The target is the ribonuclease VapC: MSVLVDTSVWVDHFRRPLPALIQLLRSDNVLTHPLVMLELACGTPPEPRARTLGDLALLRQTRLAMPGEVADWIERERLYGRGCGAVDCSLLASVLLTASTRLWTRDRRLAELAEQFGVHYVPPDLP

The starting design is an antibody Fv, with each chain numbered sequentially: VH: QVQLQESGAGLVKPSETLSLTCGVAGGSIRGNWWSWIRQPPGKGLEWIGEIYHSGSTNYNPSLKSRVTISVDTSKSQFSLKLSSVTAADTAVYYCARSDIGLYGIEGFAYWGQGTLVTVSS VL: DIQMTQSPSILSASVGDRVTITCRASQSIESLLAWYQQKPGKAPTLVIYDATTLQSGVPSRFSGTESGTEFTLTISSLQPDDFATYYCQQAYDPPLTFGQGTKLEIK

Predicted complex (target, then binder):
Amino acid sequence: MSVLVDTSVWVDHFRRPLPALIQLLRSDNVLTHPLVMLELACGTPPEPRARTLGDLALLRQTRLAMPGEVADWIERERLYGRGCGAVDCSLLASVLLTASTRLWTRDRRLAELAEQFGVHYVPPDLP
Amino acid sequence: QVQLQESGAGLVKPSETLSLTCGVAGGSIRGNWWSWIRQPPGKGLEWIGEIYHSGSTNYNPSLKSRVTISVDTSKSQFSLKLSSVTAADTAVYYCARSDIGLYGIEGFAYWGQGTLVTVSS
Amino acid sequence: DIQMTQSPSILSASVGDRVTITCRASQSIESLLAWYQQKPGKAPTLVIYDATTLQSGVPSRFSGTESGTEFTLTISSLQPDDFATYYCQQAYDPPLTFGQGTKLEIK
């Protein structure tokens, strides 16, 4: 089972390491996505920026839901007008395309959608 | 390459406040944790506390009641105040940056050269 | 607080020897362990981070291992420059804590 880790979780991890994320990284179960990389690049990742972003780029990627696929999915599932952004929908759609994959997020709306589609990752409570 | 330099008075009287500043050059103060670490002569290393550029701090519980760490991002500096000092606070004081990787904090790759602060009448 | 117990306190060795220093954490620290070298009158320098990863510029004769809560620093063939004091440090959870140190002395 693999986990797409979104931007909110990476930001928390860089401030203080998350035990569940460390364990996923060591077992090679963390996936990334170009939009997560883009959001991190827009922020203040740890210095040197090039090292941090380069290390993240070496992680395996989900399958990528193309914009047209995401748009079709939004219409089919009636996700429009519910406050979910294009990035959130693209991440969730990409997780759904990727076998045995779940989504880890700190965003409550995205977590609720991921649970609705049965792909929400809930990290262990213990350190 | 990031360089750190401690500055401040090297002699402090008992019961007064020890005050040090660390200047940061060659890199951004944002995105990392910044620490103060001390070493009494002939003894080991003791972590005092850390600060993030937002002003968030963590202090060693053994010192927490006497420690204030602050940051001035516009000057690329962070500082230490240790109140009510005694002879037990005589030490070399280092500032350091926590390096961060995908697995979390990777320790202190960048240290100042250290400054001896003596607490004496 | 996470206690770091380091041994031995003093290690006497000759140039060319293989030496090992041990550090034990009082709980799991998720491989977030660093090793430092310190020479008299100087700041510590980072040797190993993440328990086993060699810091840039450190000679390949240095290596680290991890087994549970036990960590080792090994120098495979001791050189004159390696006589110093070594500290382990957990980077997992504040307060960040160091081992007591190991003084590596010439025999």

Every structure and outcome here comes from computation, with no measured affinity behind it.

## Heavy R30Y

What happens when arginine gives way to tyrosine in CDR-H1? Predicted binding is improved. Heavy R30 only grazes target E47, whereas the tyrosine rests against target T44. A ring lying on the surface probably offers more than a flexible, charged side chain that forms no steady salt bridge. This candidate becomes the reference, the design that new swaps are made on and compared with.

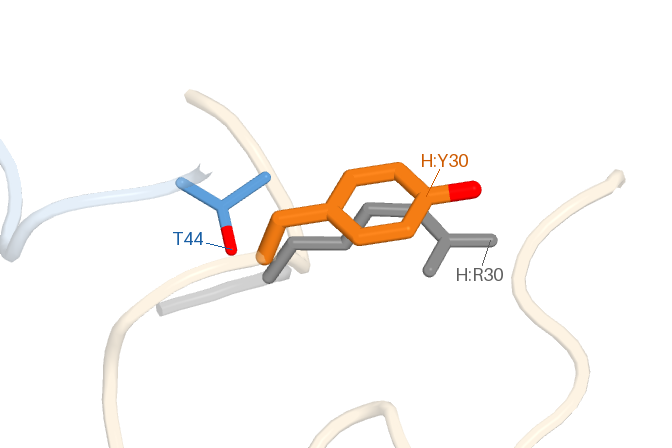
Heavy R30Y beside target T44, with the old side chain in gray, the new one in orange and the target in blue. In every panel, a dashed line is a polar contact in that particular model; the text goes by what most predictions agree on, which may be fewer bonds.

## Heavy Y103W

How does tryptophan compare with tyrosine at this CDR-H3 position? The swap is predicted to impair binding. Heavy Y103 lies against target L25 and R26, but tryptophan keeps only L25. Light S31 picks up a hydrogen bond to target R26, apparently too little to compensate. The smaller ring seems to fit this helix better, and it stays.

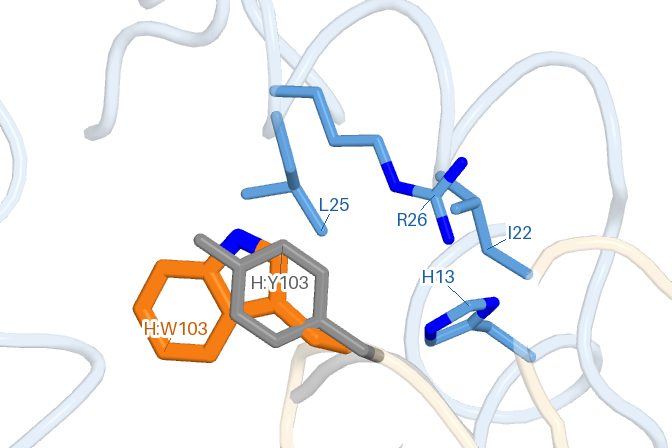
Heavy Y103W with target H13, I22, L25 and R26.

## Heavy S54W

What if a small serine in CDR-H2 becomes tryptophan? By the model, this candidate is much less likely to bind. Heavy S54 brushes target R15, while tryptophan finds no lasting partner. So small a loss of contact does not explain so large a drop, though the bulk may be hard to accommodate. The reference keeps its serine.

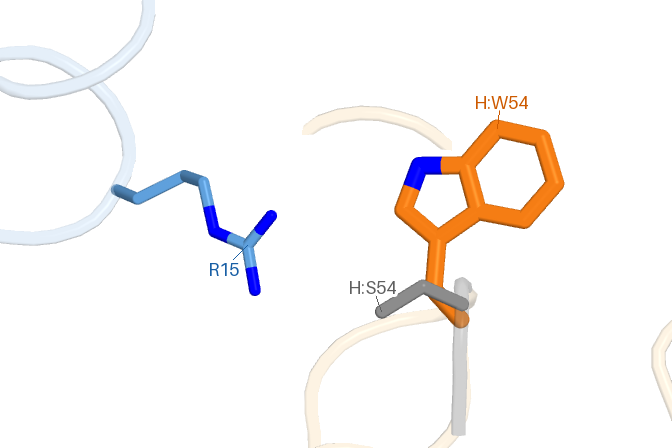
Heavy S54W near target R15.

## Heavy Y52W

Does trading tyrosine for tryptophan nearby in CDR-H2 make a difference? Yes, the swap is predicted to improve binding. Both rings sit against target R15, and light S31 gains a hydrogen bond to target R26 elsewhere. The broader, electron-rich face of tryptophan may suit a positively charged arginine better. Heavy Y52W joins R30Y in the reference.

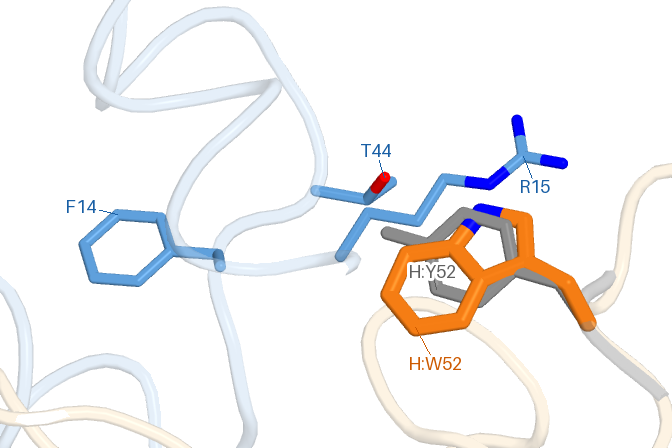
Heavy Y52W with target F14, R15 and T44.

## Light A91D

What does a negative charge do in place of this CDR-L3 alanine? Predicted binding is essentially unchanged. Alanine and aspartate alike make only glancing contact with target R16, which already has a salt bridge to heavy E50. Opposite charges need suitable distance and geometry to pair, and this position seems not to provide them. The swap is set aside.

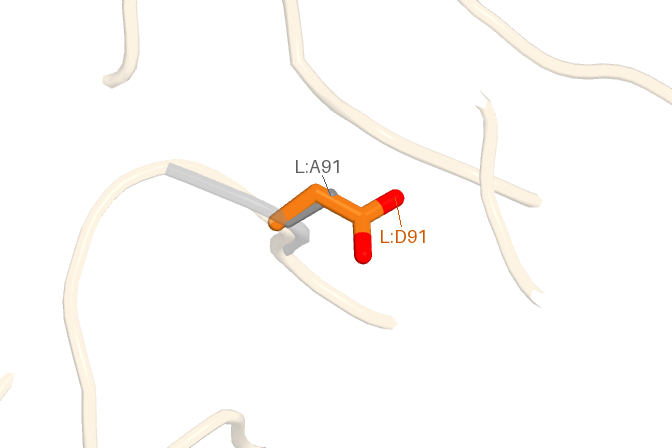
Light A91D, with no target residue close enough to be drawn.

## Heavy S54D

How does aspartate fare in place of the CDR-H2 serine? The model makes this candidate more likely to bind. In the current reference heavy S54 has no stable contact with the target, but aspartate forms a salt bridge with target R15. Set beside the tryptophan result, this suggests that the position rewards a compact, complementary charge rather than bulk. Heavy S54D is carried forward.

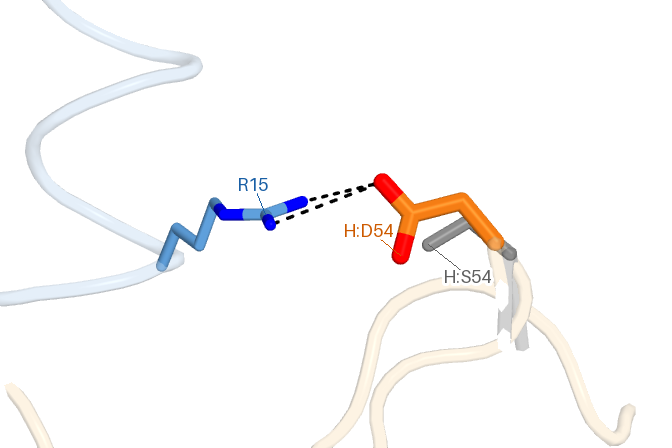
Heavy S54D beside target R15.

## Light E30L

What follows when a CDR-L1 glutamate turns into hydrophobic leucine? Predicted binding stays about level. Light E30 leans on target I22 and holds target R26 through both a salt bridge and a backbone hydrogen bond. Leucine gives up the salt bridge, keeps the other contacts and adds one with target P19. The nonpolar gain plausibly offsets the lost charge pair, and the reference retains glutamate.

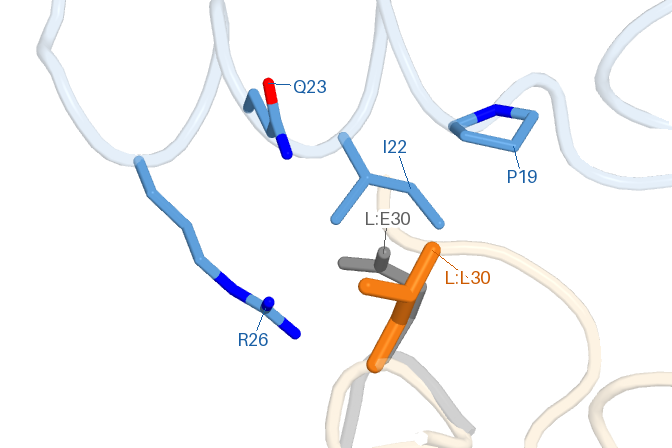
Light E30L with target P19, I22, Q23 and R26.

## Heavy W33D

What about aspartate in place of the CDR-H1 tryptophan? Predicted binding is sharply reduced. Heavy W33 presses against target R15 and hydrogen-bonds to its backbone, while the much shorter aspartate makes no consistent contact.

The loss also spreads: heavy Y30 leaves target T44, and heavy N32 loses its hydrogen bond to the backbone of target E47. The tryptophan may therefore brace the loop as well as grip the target, and it is kept.

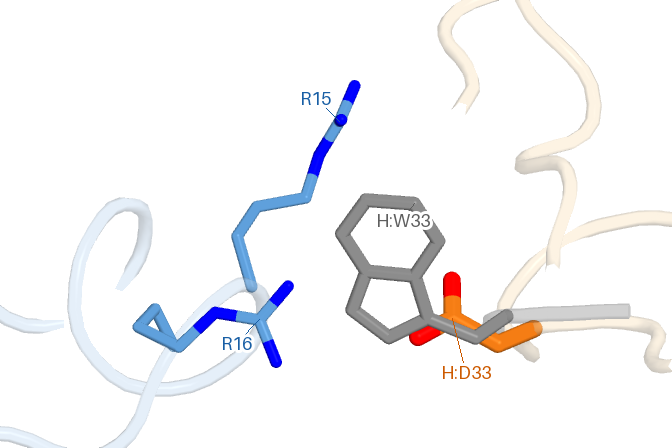
Heavy W33D with target R15 and R16.

## Heavy I100L

Does it matter whether this CDR-H3 residue is isoleucine or leucine? It does: leucine is predicted to impair binding severely. Heavy I100 nestles against target F14 and P46, while leucine holds on to P46 alone. The two are isomers that branch at different carbons, so the likely cause is a shape that no longer meets the phenylalanine. Isoleucine remains.

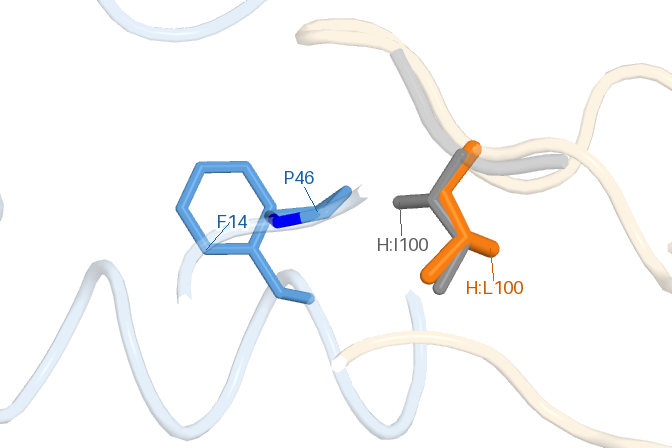
Heavy I100L with target F14 and P46.

## Heavy L102T

What if a CDR-H3 leucine becomes the smaller, more polar threonine? This candidate is about as likely to bind as the reference, by the model. Heavy L102 fits against target W10, F14, D55 and L56. Threonine keeps W10 from that group and adds target L25, and both residues hydrogen-bond through their backbone to target H13. The preserved bond and new contact may explain the tolerance. The swap is not adopted.

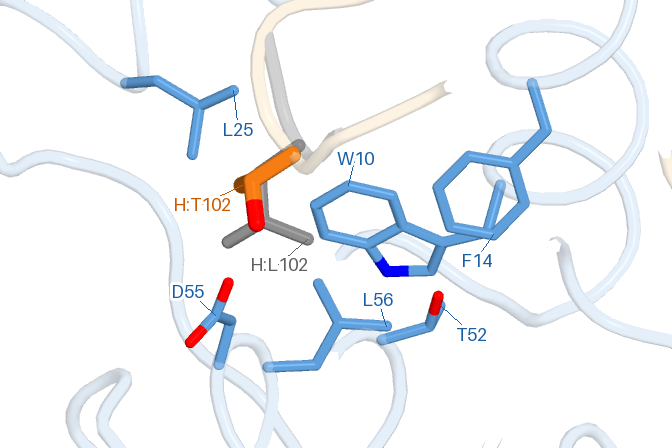
Heavy L102T among target W10, F14, L25, T52, D55 and L56.

## Heavy G101V

How does CDR-H3 respond when this glycine becomes valine? Predicted binding falls steeply. Heavy G101 only skims target F14 and R51, and valine keeps just the faint touch on R51. These contacts hardly account for the result. Glycine may allow a backbone bend or a close approach that branched valine cannot, and it stays in the reference.

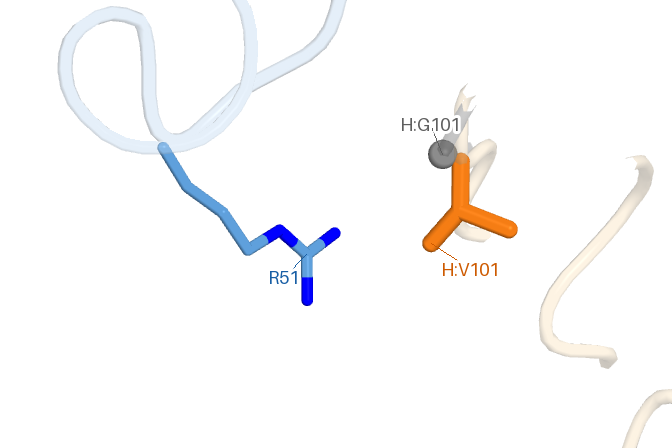
Heavy G101V near target R51.

## Heavy W52Y

With heavy D54 now present, what does a return to tyrosine do? It reduces predicted binding. Either ring still meets target R15, but with tyrosine, heavy W33 no longer lies against that arginine and light E30 loses its contact with target I22. This agrees with the earlier comparison and suggests that tryptophan helps seat the wider interface. Heavy W52 is retained.

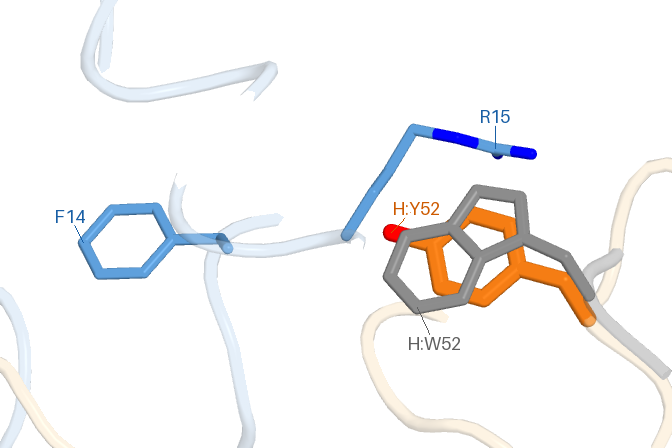
Heavy W52Y with target F14 and R15.

## Light Y49T

Does shrinking a framework tyrosine to threonine change anything? Predicted binding is roughly unchanged. Light Y49 has only a marginal contact with target R51, and threonine has no persistent contact at all. The ring apparently contributes little to the interface, and the reference stands.

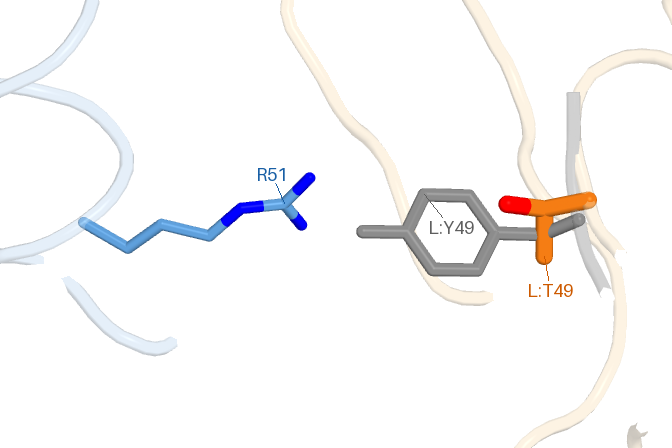
Light Y49T near target R51.

## Heavy E106M

What happens when methionine replaces the CDR-H3 glutamate? The candidate is less likely to bind, by the model. Heavy E106 forms a salt bridge with target R51, which methionine merely brushes. The backbone of heavy I100 gains a hydrogen bond to that arginine, but this seems a poor substitute for the charge pair. Glutamate stays.

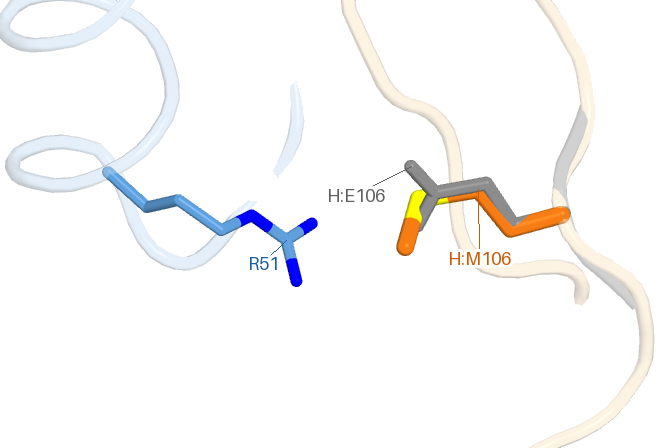
Heavy E106M beside target R51.

## The final design

The best design overall carries heavy R30Y, Y52W and S54D, and its predicted binding is greatly improved over the start, with a confidently modelled interface.

Its sequence is: VH: QVQLQESGAGLVKPSETLSLTCGVAGGSIYGNWWSWIRQPPGKGLEWIGEIWHDGSTNYNPSLKSRVTISVDTSKSQFSLKLSSVTAADTAVYYCARSDIGLYGIEGFAYWGQGTLVTVSS VL: DIQMTQSPSILSASVGDRVTITCRASQSIESLLAWYQQKPGKAPTLVIYDATTLQSGVPSRFSGTESGTEFTLTISSLQPDDFATYYCQQAYDPPLTFGQGTKLEIK

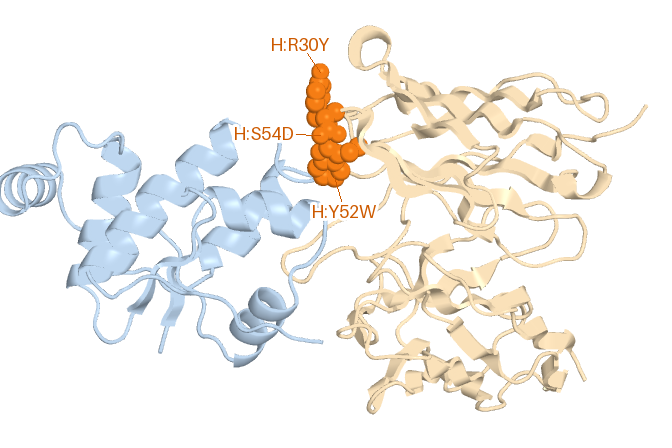
The whole final complex, with the target in pale blue, the binder in pale orange and the side chains that differ from the start as orange spheres.

## What VapC wants from a binder

The predictions favor a binder that meets the target's arginines with aromatic rings and well-placed acids. Target R15 is best served by tryptophans at heavy 33 and 52 and an aspartate at heavy 54. Target R51 prefers the charge of heavy E106 to a neutral methionine. Heavy E50 pairs with target R16 in the model, although no swap tests it.

Elsewhere, the predictions favor particular shapes: tyrosine at heavy 30 against target T44, isoleucine at heavy 100 against target F14 and P46, glycine at heavy 101, and tyrosine at heavy 103 against target L25 and R26. Heavy 102 and light 30, 49 and 91 are more forgiving, at least of the swaps tried.

The largest predicted penalties come from adding bulk at heavy 54 or 101, replacing heavy W33 with a short acid, and treating leucine as interchangeable with heavy I100, so these are the changes to avoid. An added acid is favored where it actually forms a salt bridge, and simply being near an arginine is not enough.